Student: The target is a replication initiator A N-terminal domain-containing protein from Eubacteriales.

Target sequence: MFTFFRLPKCLVNNVYFAELSADAKLLYAFFLDRVSLSIKNGWIDDKGRVFIYYSVKRVCKDLNCGTQKACKLLDELEKAGVLERKRQGPGKPNKLYLKKVF

Starting binder: SIYKTIRKALKIPNAVNAFMMISELMKDSPSGRRFKRIVDKYRRLYEEAKKKGPKEAKKIYRKMKEAIREWLKEQ

This is the structural model for those sequences.
């Protein structure tokens, strides 16, 4: 029995994304997989954007990495324009918005 | 359910991006492929309408919602 993640081929094939590390591309695929849960939960903001929740701690666990690397990968994705993070204030998790690359 | 989420999105003044994401997650079925074709058509029209101004973009979005509501009745 197996499962898999979907990785948009443009993250690998388009020169625009050549500066993204392999781990950043993998992290994007994990986020894209979470979008299916967000759709089932109806996590759509008042501007019509689907968002996910995904903590830095969860990134560390899923990529088996330390906090410094997890934050670097999140910064890579934001700099490349494929991720937006919205702070919600104290004690509330950030909302993550994936930008379509396909 | 995805249908409940579609109904929620229909109440939002501009949910074009949400419909695009929903369409990518639809099952590969005749119904799902029809939904994706509707979304792809109106996404392109919406992008062109935005160049003309917010009134034309809003008109296209209303037509998109109408088409999605008609699709929803068949489900």
């Amino acid at each position: 029995m197996f499962t898999f993640f979907r990785l948009p081929k443009c993250l690998v094939n388009n020169v625009y994304f050549a500066e993204l590390s392999a781990d950043a591309k993998l992290l994007y695929a994990f986020f894209l997989d979470r979008v299916s849960l967000s759709i089932k939960n109806g996590w759509i903001d008042d501007k019509g954007r689907v968002f996910i929740y995904y903590s830095v701690k969860r990134v560390c666990k899923d990529l088996n990495c330390g906090t410094q690397k997890a934050c670097k990968l999140l910064d890579e994705l934001e700099k490349a324009g494929v991720l937006e993070r919205k702070r919600q204030g104290p004690g509330k998790p950030n909302k993550l918005y994936l930008k379509k690359v396909f | 359910s995805i249908y409940k989420t579609i109904r929620k999105a229909l109440k939002i003044p501009n949910a074009v991006n949400a419909f695009m994401m929903i369409s990518e997650l639809m099952k590969d079925s005749p119904s799902g492929r029809r939904f994706k074709r509707i979304v792809d058509k109106y996404r392109r029209l919406y992008e062109e309408a935005k160049k003309k101004g917010p009134k034309e973009a809003k008109k296209i979005y209303r037509k998109m919602k109408e088409a999605i509501r008609e699709w929803l009745k068949e489900q």

Tutor: Every structure and binding effect we discuss is a computed prediction, not a measurement.

Student: The binder's loop residues N14 and A15 only graze the target's G48, and N14 also its K47. True or false: N14R/A15S is predicted to outperform the parent, our best design so far.

Tutor: False, the two roughly tie, and the parent stays. Both new side chains remain peripheral, which may be why they matter little. Elsewhere, the binder's E24 gains a salt bridge to the target's K100, while its L25 loses contact with the target's V35.

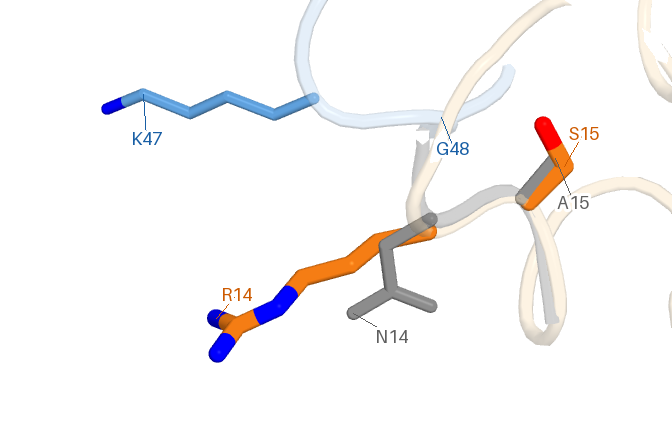
N14R/A15S beside the target's K47 and G48, with old side chains gray, new ones orange and target residues blue. The close-ups each come from a single predicted structure, whose polar contacts are dashed; the text counts only contacts that most of the models share.

Student: T5, in the binder's first helix, hydrogen-bonds to the target's I39 backbone and rests against I39 and G42. The binder's loop residue I12 meets the target's I44. Hypothetically, would T5S/I12M make binding worse or better?

Tutor: Worse, by prediction, with no reliable pose. Serine keeps the hydroxyl but lacks a methyl, and methionine is more flexible than isoleucine. Either could spoil the fit.

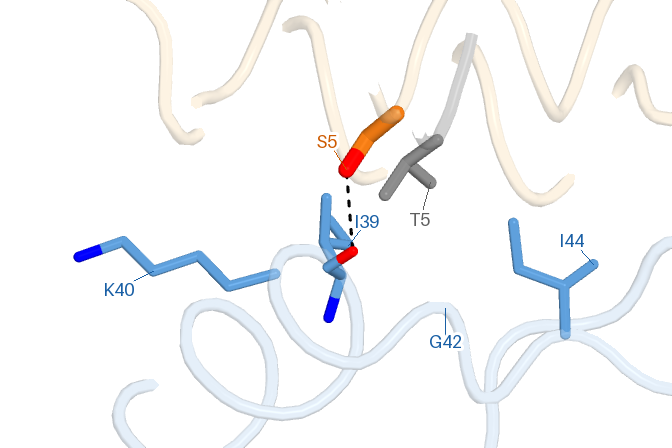
T5S with the target's I39, K40, G42 and I44.

Student: A18, in the binder's second helix, sits against the target's I44 and makes a backbone-to-backbone hydrogen bond with its G48. In the model, does A18S tighten or loosen the complex?

Tutor: It loosens it, leaving the placement uncertain. A hydroxyl is probably unwelcome against the nonpolar I44.

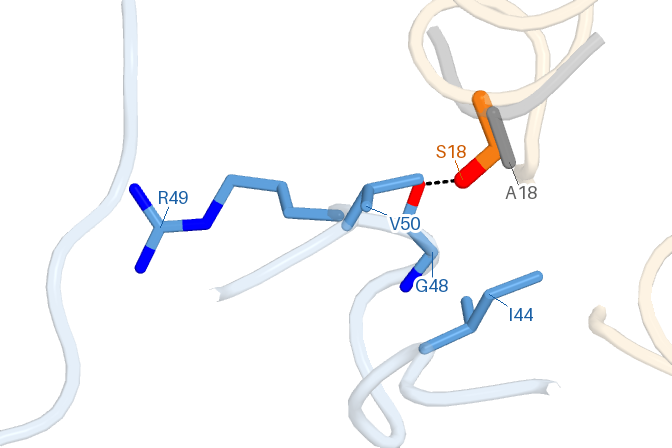
A18S with the target's I44, G48, R49 and V50.

Student: Further along that helix, L25 lies against the target's helical V35, S36 and I39. If you tried L25M, what would you anticipate?

Tutor: A predicted improvement, so this becomes the parent. Methionine keeps V35 and I39, gives up S36, and reaches the target's R6 and L32. The binder's M21 now meets V35 too. The longer side chain seems to cover this largely nonpolar patch better.

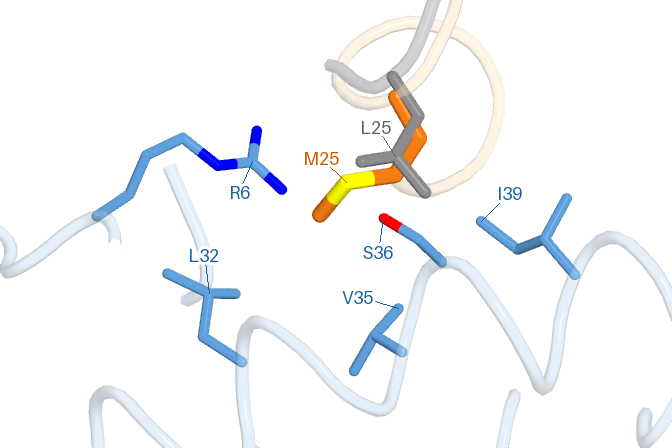
L25M with the target's R6, L32, V35, S36 and I39.

Student: The binder's I22, also in helix two, leans on the target's I39. True or false: I22S is expected to beat the parent.

Tutor: False, they come out about even, and the parent stays. Serine hardly reaches I39, and the binder's M25 loses the target's V35. The binder's N17, however, picks up the target's R49 and a hydrogen bond to its V50 backbone, which may compensate.

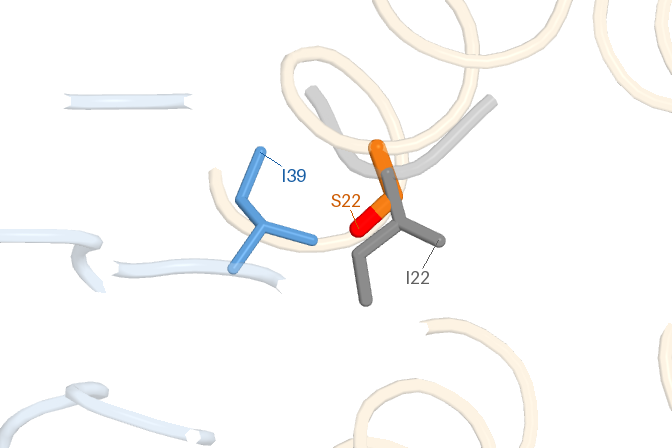
I22S beside the target's I39.

Student: K8, in the binder's first helix, hydrogen-bonds to the target's G42 backbone. Would K8E hypothetically make binding worse or better?

Tutor: Neither, in the prediction, so we keep K8. Glutamate makes no lasting contact with the target, suggesting that this hydrogen bond is dispensable.

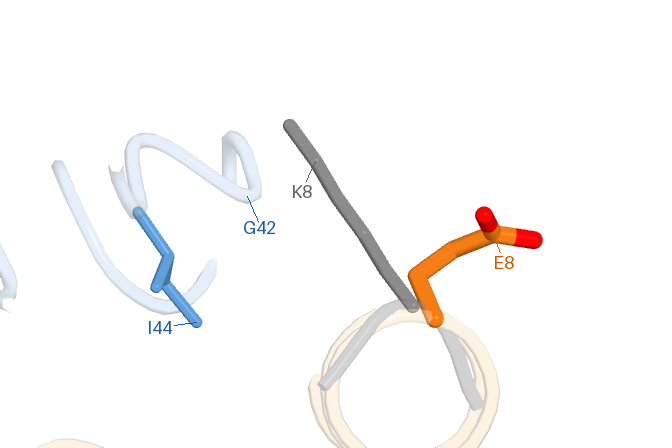
K8E near the target's G42 and I44.

Student: The binder's A15 only brushes the target's G48. Does A15P tighten or loosen the modelled complex?

Tutor: It loosens it greatly, and no dependable pose emerges. Such slight contact doesn't explain that. Proline restricts the backbone and lacks an amide hydrogen, so it may distort the loop leading into helix two.

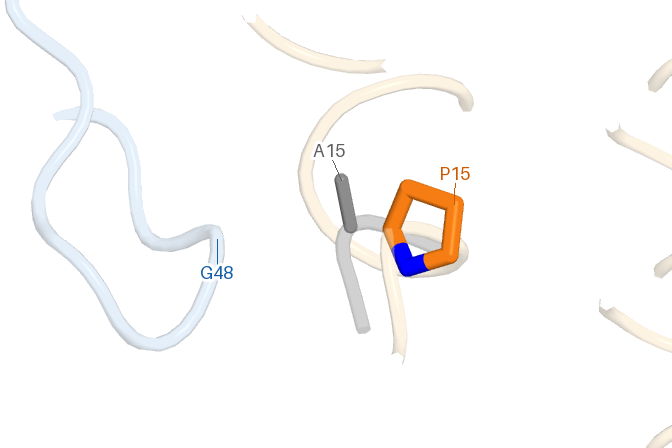
A15P beside the target's G48.

Student: In the parent, the binder's T5 bonds to the target's I39 backbone and touches I39, G42 and I44. A9, a turn along, skims I44. What would you anticipate from T5I/A9L?

Tutor: A steep predicted decline, without a trustworthy pose. Isoleucine removes the hydrogen-bonding hydroxyl, and both swaps add bulk where helix one approaches the target. Either or both could be responsible.

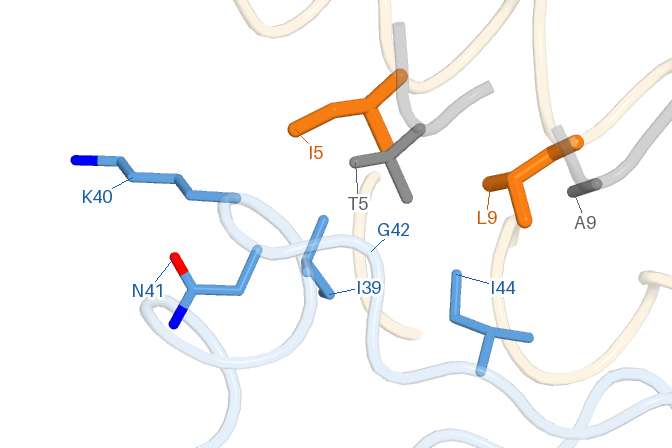
T5I/A9L with the target's I39, K40, N41, G42 and I44.

Student: Take the same threonine, bonded to the target's I39, and the binder's A15, at the edge of the target's G48. True or false: T5V/A15G would outperform the parent in the model.

Tutor: False, it would underperform. The binder shifts: valine touches the target's S36 and I39 with no hydrogen bond, and glycine has no stable contact. The binder's I2, K8 and A18 lose the target's I39, G42 and I44, respectively, while its N14 and N17 find new backbone hydrogen bonds. Valine is shaped like threonine, so the hydroxyl may set the pose, though glycine could also slacken the loop.

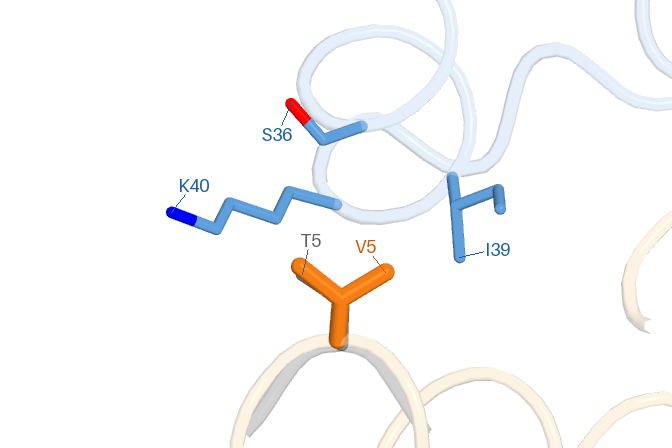
T5V with the target's S36, I39 and K40, the old binder laid onto the new pose.

Student: In the binder's second helix, M21 contacts the target's V35 and V50, and E24 its F102. Hypothetically, is M21Y/E24A worse or better?

Tutor: Neither; predicted binding is about level, and the parent stays. Tyrosine keeps both valines and hydrogen-bonds to the target's L98 backbone. Alanine leaves F102 and only grazes the target's R6. A gain and a loss may cancel, or both may be minor.

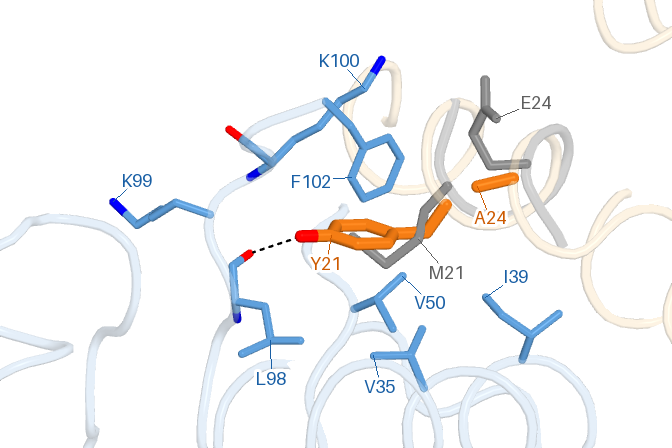
M21Y/E24A with the target's V35, I39, V50, L98, K99, K100 and F102.

Student: The binder's K8 bonds to the target's G42, and its A15 skims the target's G48. In the model, does K8N/A15V tighten or loosen the complex?

Tutor: It loosens it. Asparagine holds no steady contact, valine still just skims G48, and the binder's A18 loses its backbone bond to G48. Since K8E was tolerated, I suspect the branched valine disturbs the loop, but it isn't tested alone.

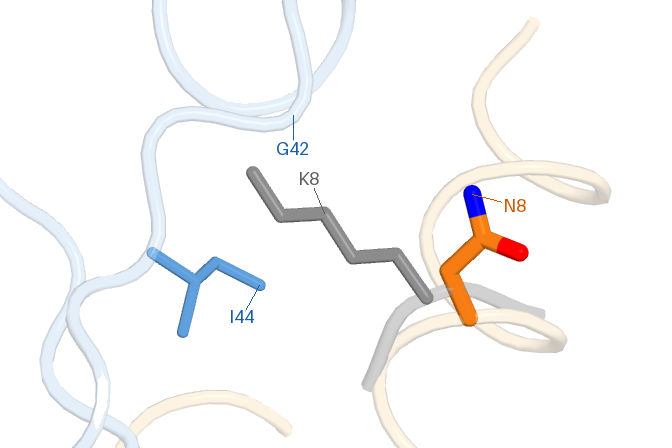
K8N near the target's G42 and I44.

Student: What would you anticipate from T5R alone, replacing the binder threonine nestled against the target's I39, G42 and I44?

Tutor: A large predicted decline, with no convincing pose. Arginine is probably too long for this niche and cannot reproduce threonine's short-range bond to the I39 backbone.

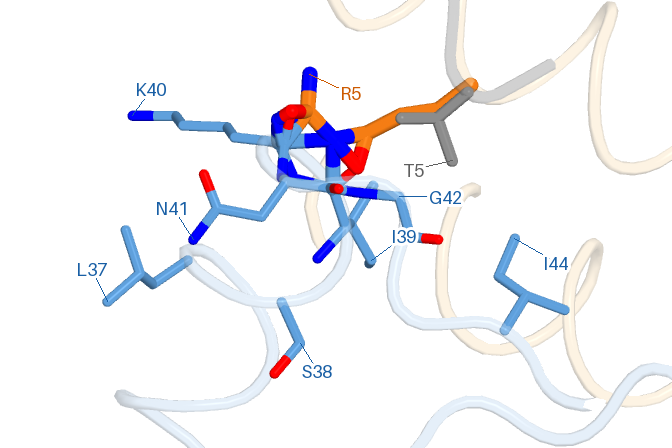
T5R with the target's L37 through G42, and I44.

Student: The binder's K8 reaches the target's G42 backbone, and its A9 lies just by the target's I44. True or false: K8R/A9L is predicted to outperform the parent.

Tutor: False, it falls far behind, with no credible placement. Arginine keeps the charge, and both designs containing A9L fare very poorly. That points to crowding by leucine near I44, though neither design isolates it.

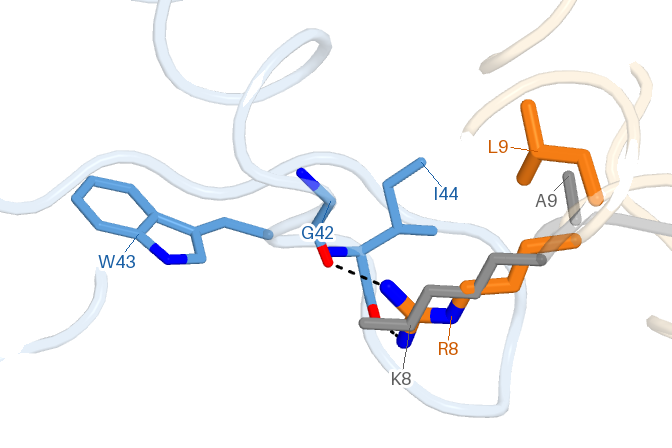
K8R/A9L with the target's G42, W43 and I44.

Student: In the binder's second helix, N17 barely meets the target's G48, and E24 rests on its F102. Would N17A/E24D hypothetically be worse or better?

Tutor: Better, as computed, and both swaps enter the parent. Aspartate keeps F102 and sits against the target's K100, forming a salt bridge. Alanine stays marginal at G48 but generally favors helices. Either could help, and a K100 bridge appeared with N14R/A15S without a net gain.

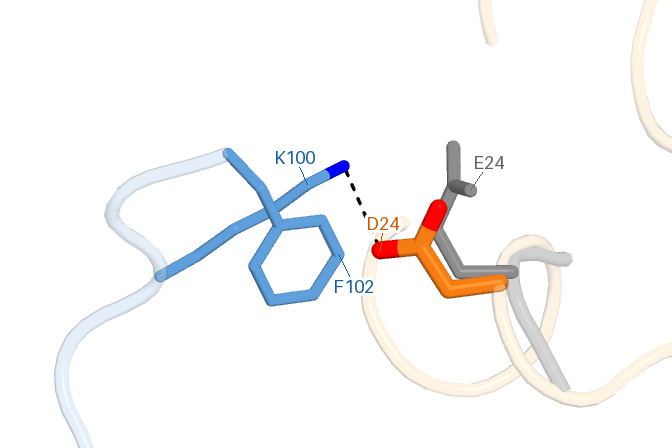
E24D with the target's K100 and F102.

Student: The binder's I12 now lies against the target's I44 and G48. Does I12H tighten or loosen the modelled complex?

Tutor: It loosens it sharply. Histidine touches the target's D46 and G48 but leaves I44, and the binder's A18 loses I44 too. A polar ring seems a poor substitute in this nonpolar cluster.

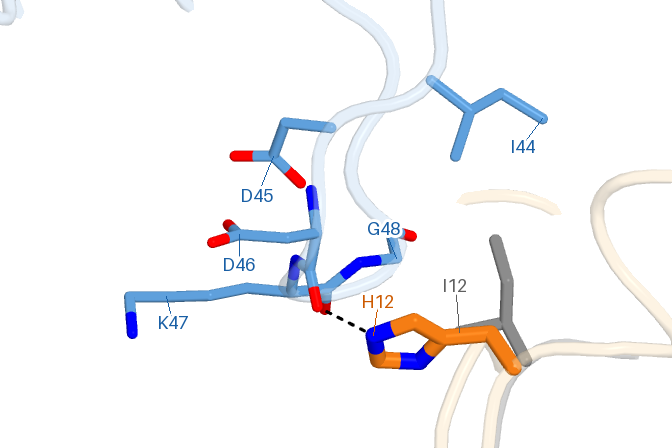
I12H with the target's I44 through G48.

Student: The binder's I12 covers the target's I44 and G48, while its D24 pairs with the target's K100 and touches F102. What would you anticipate from I12E/D24W?

Tutor: A large decline in predicted binding. Glutamate keeps only G48. Tryptophan meets the target's P8, L32 and F102 but forfeits the salt bridge. Losing I44 echoes I12H and might be enough, though tryptophan may share the blame.

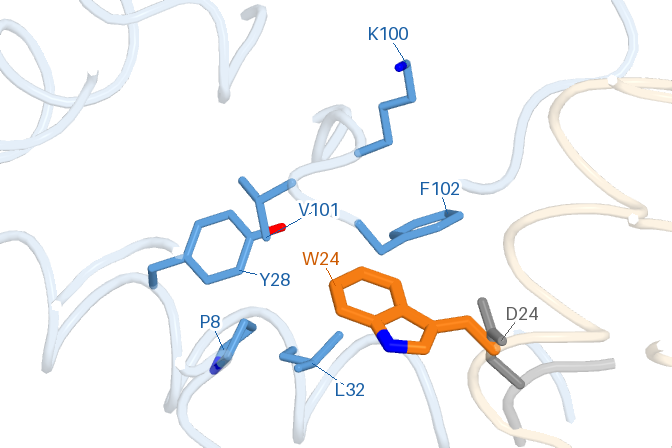
D24W with the target's P8, Y28, L32, K100, V101 and F102.

Student: The binder's M25 touches the target's R6, L32, V35 and I39. True or false: M25Y is expected to outperform the parent.

Tutor: True, and it becomes the parent. Tyrosine lies against V35, S36 and I39 and hydrogen-bonds to the L32 backbone, giving up R6. Like methionine, it reaches L32 where leucine did not, and it likely benefits from combining a broad ring with a polar tip.

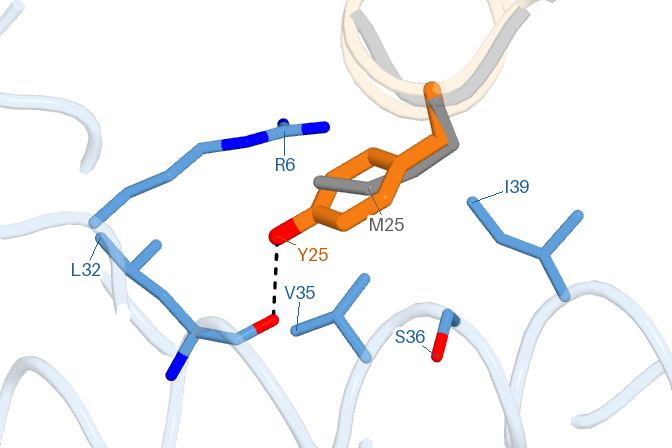
M25Y with the target's R6, L32, V35, S36 and I39.

Student: Which design is best overall?

Tutor: That one, N17A/E24D/L25Y relative to the start. It is predicted to bind far better, with a confidently modelled interface.

Final binder: SIYKTIRKALKIPNAVAAFMMISDYMKDSPSGRRFKRIVDKYRRLYEEAKKKGPKEAKKIYRKMKEAIREWLKEQ

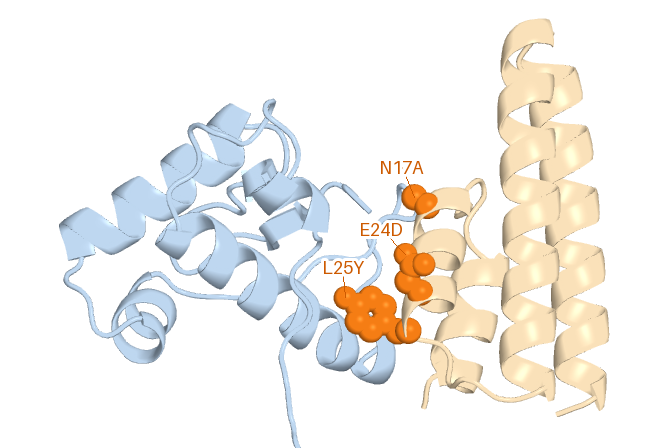
The final complex, with the target pale blue, the binder pale orange and side chains that differ from the start as orange spheres.

Student: So what does this target want from a binder?

Tutor: The predictions favor nonpolar cover for two neighboring patches, secured by hydrogen bonds to the target's backbone. The target's helix bearing V35 and I39 takes the binder's I2, M21, I22 and Y25. Position 25 does best with tyrosine, whose reach extends to L32, while position 22 tolerates serine.

At the target's I39-to-G48 stretch, the predictions favor threonine at binder position 5, compact and able to bond to I39 and G42, with isoleucine at 12 and alanine at 18 against I44. They also favor aspartate at 24, facing the target's K100, together with alanine at 17.

They argue against arginine at 5, polar side chains at 12 or 18, proline at 15 and, less certainly, bulk at 9. Binder positions 8 and 14 appear more forgiving.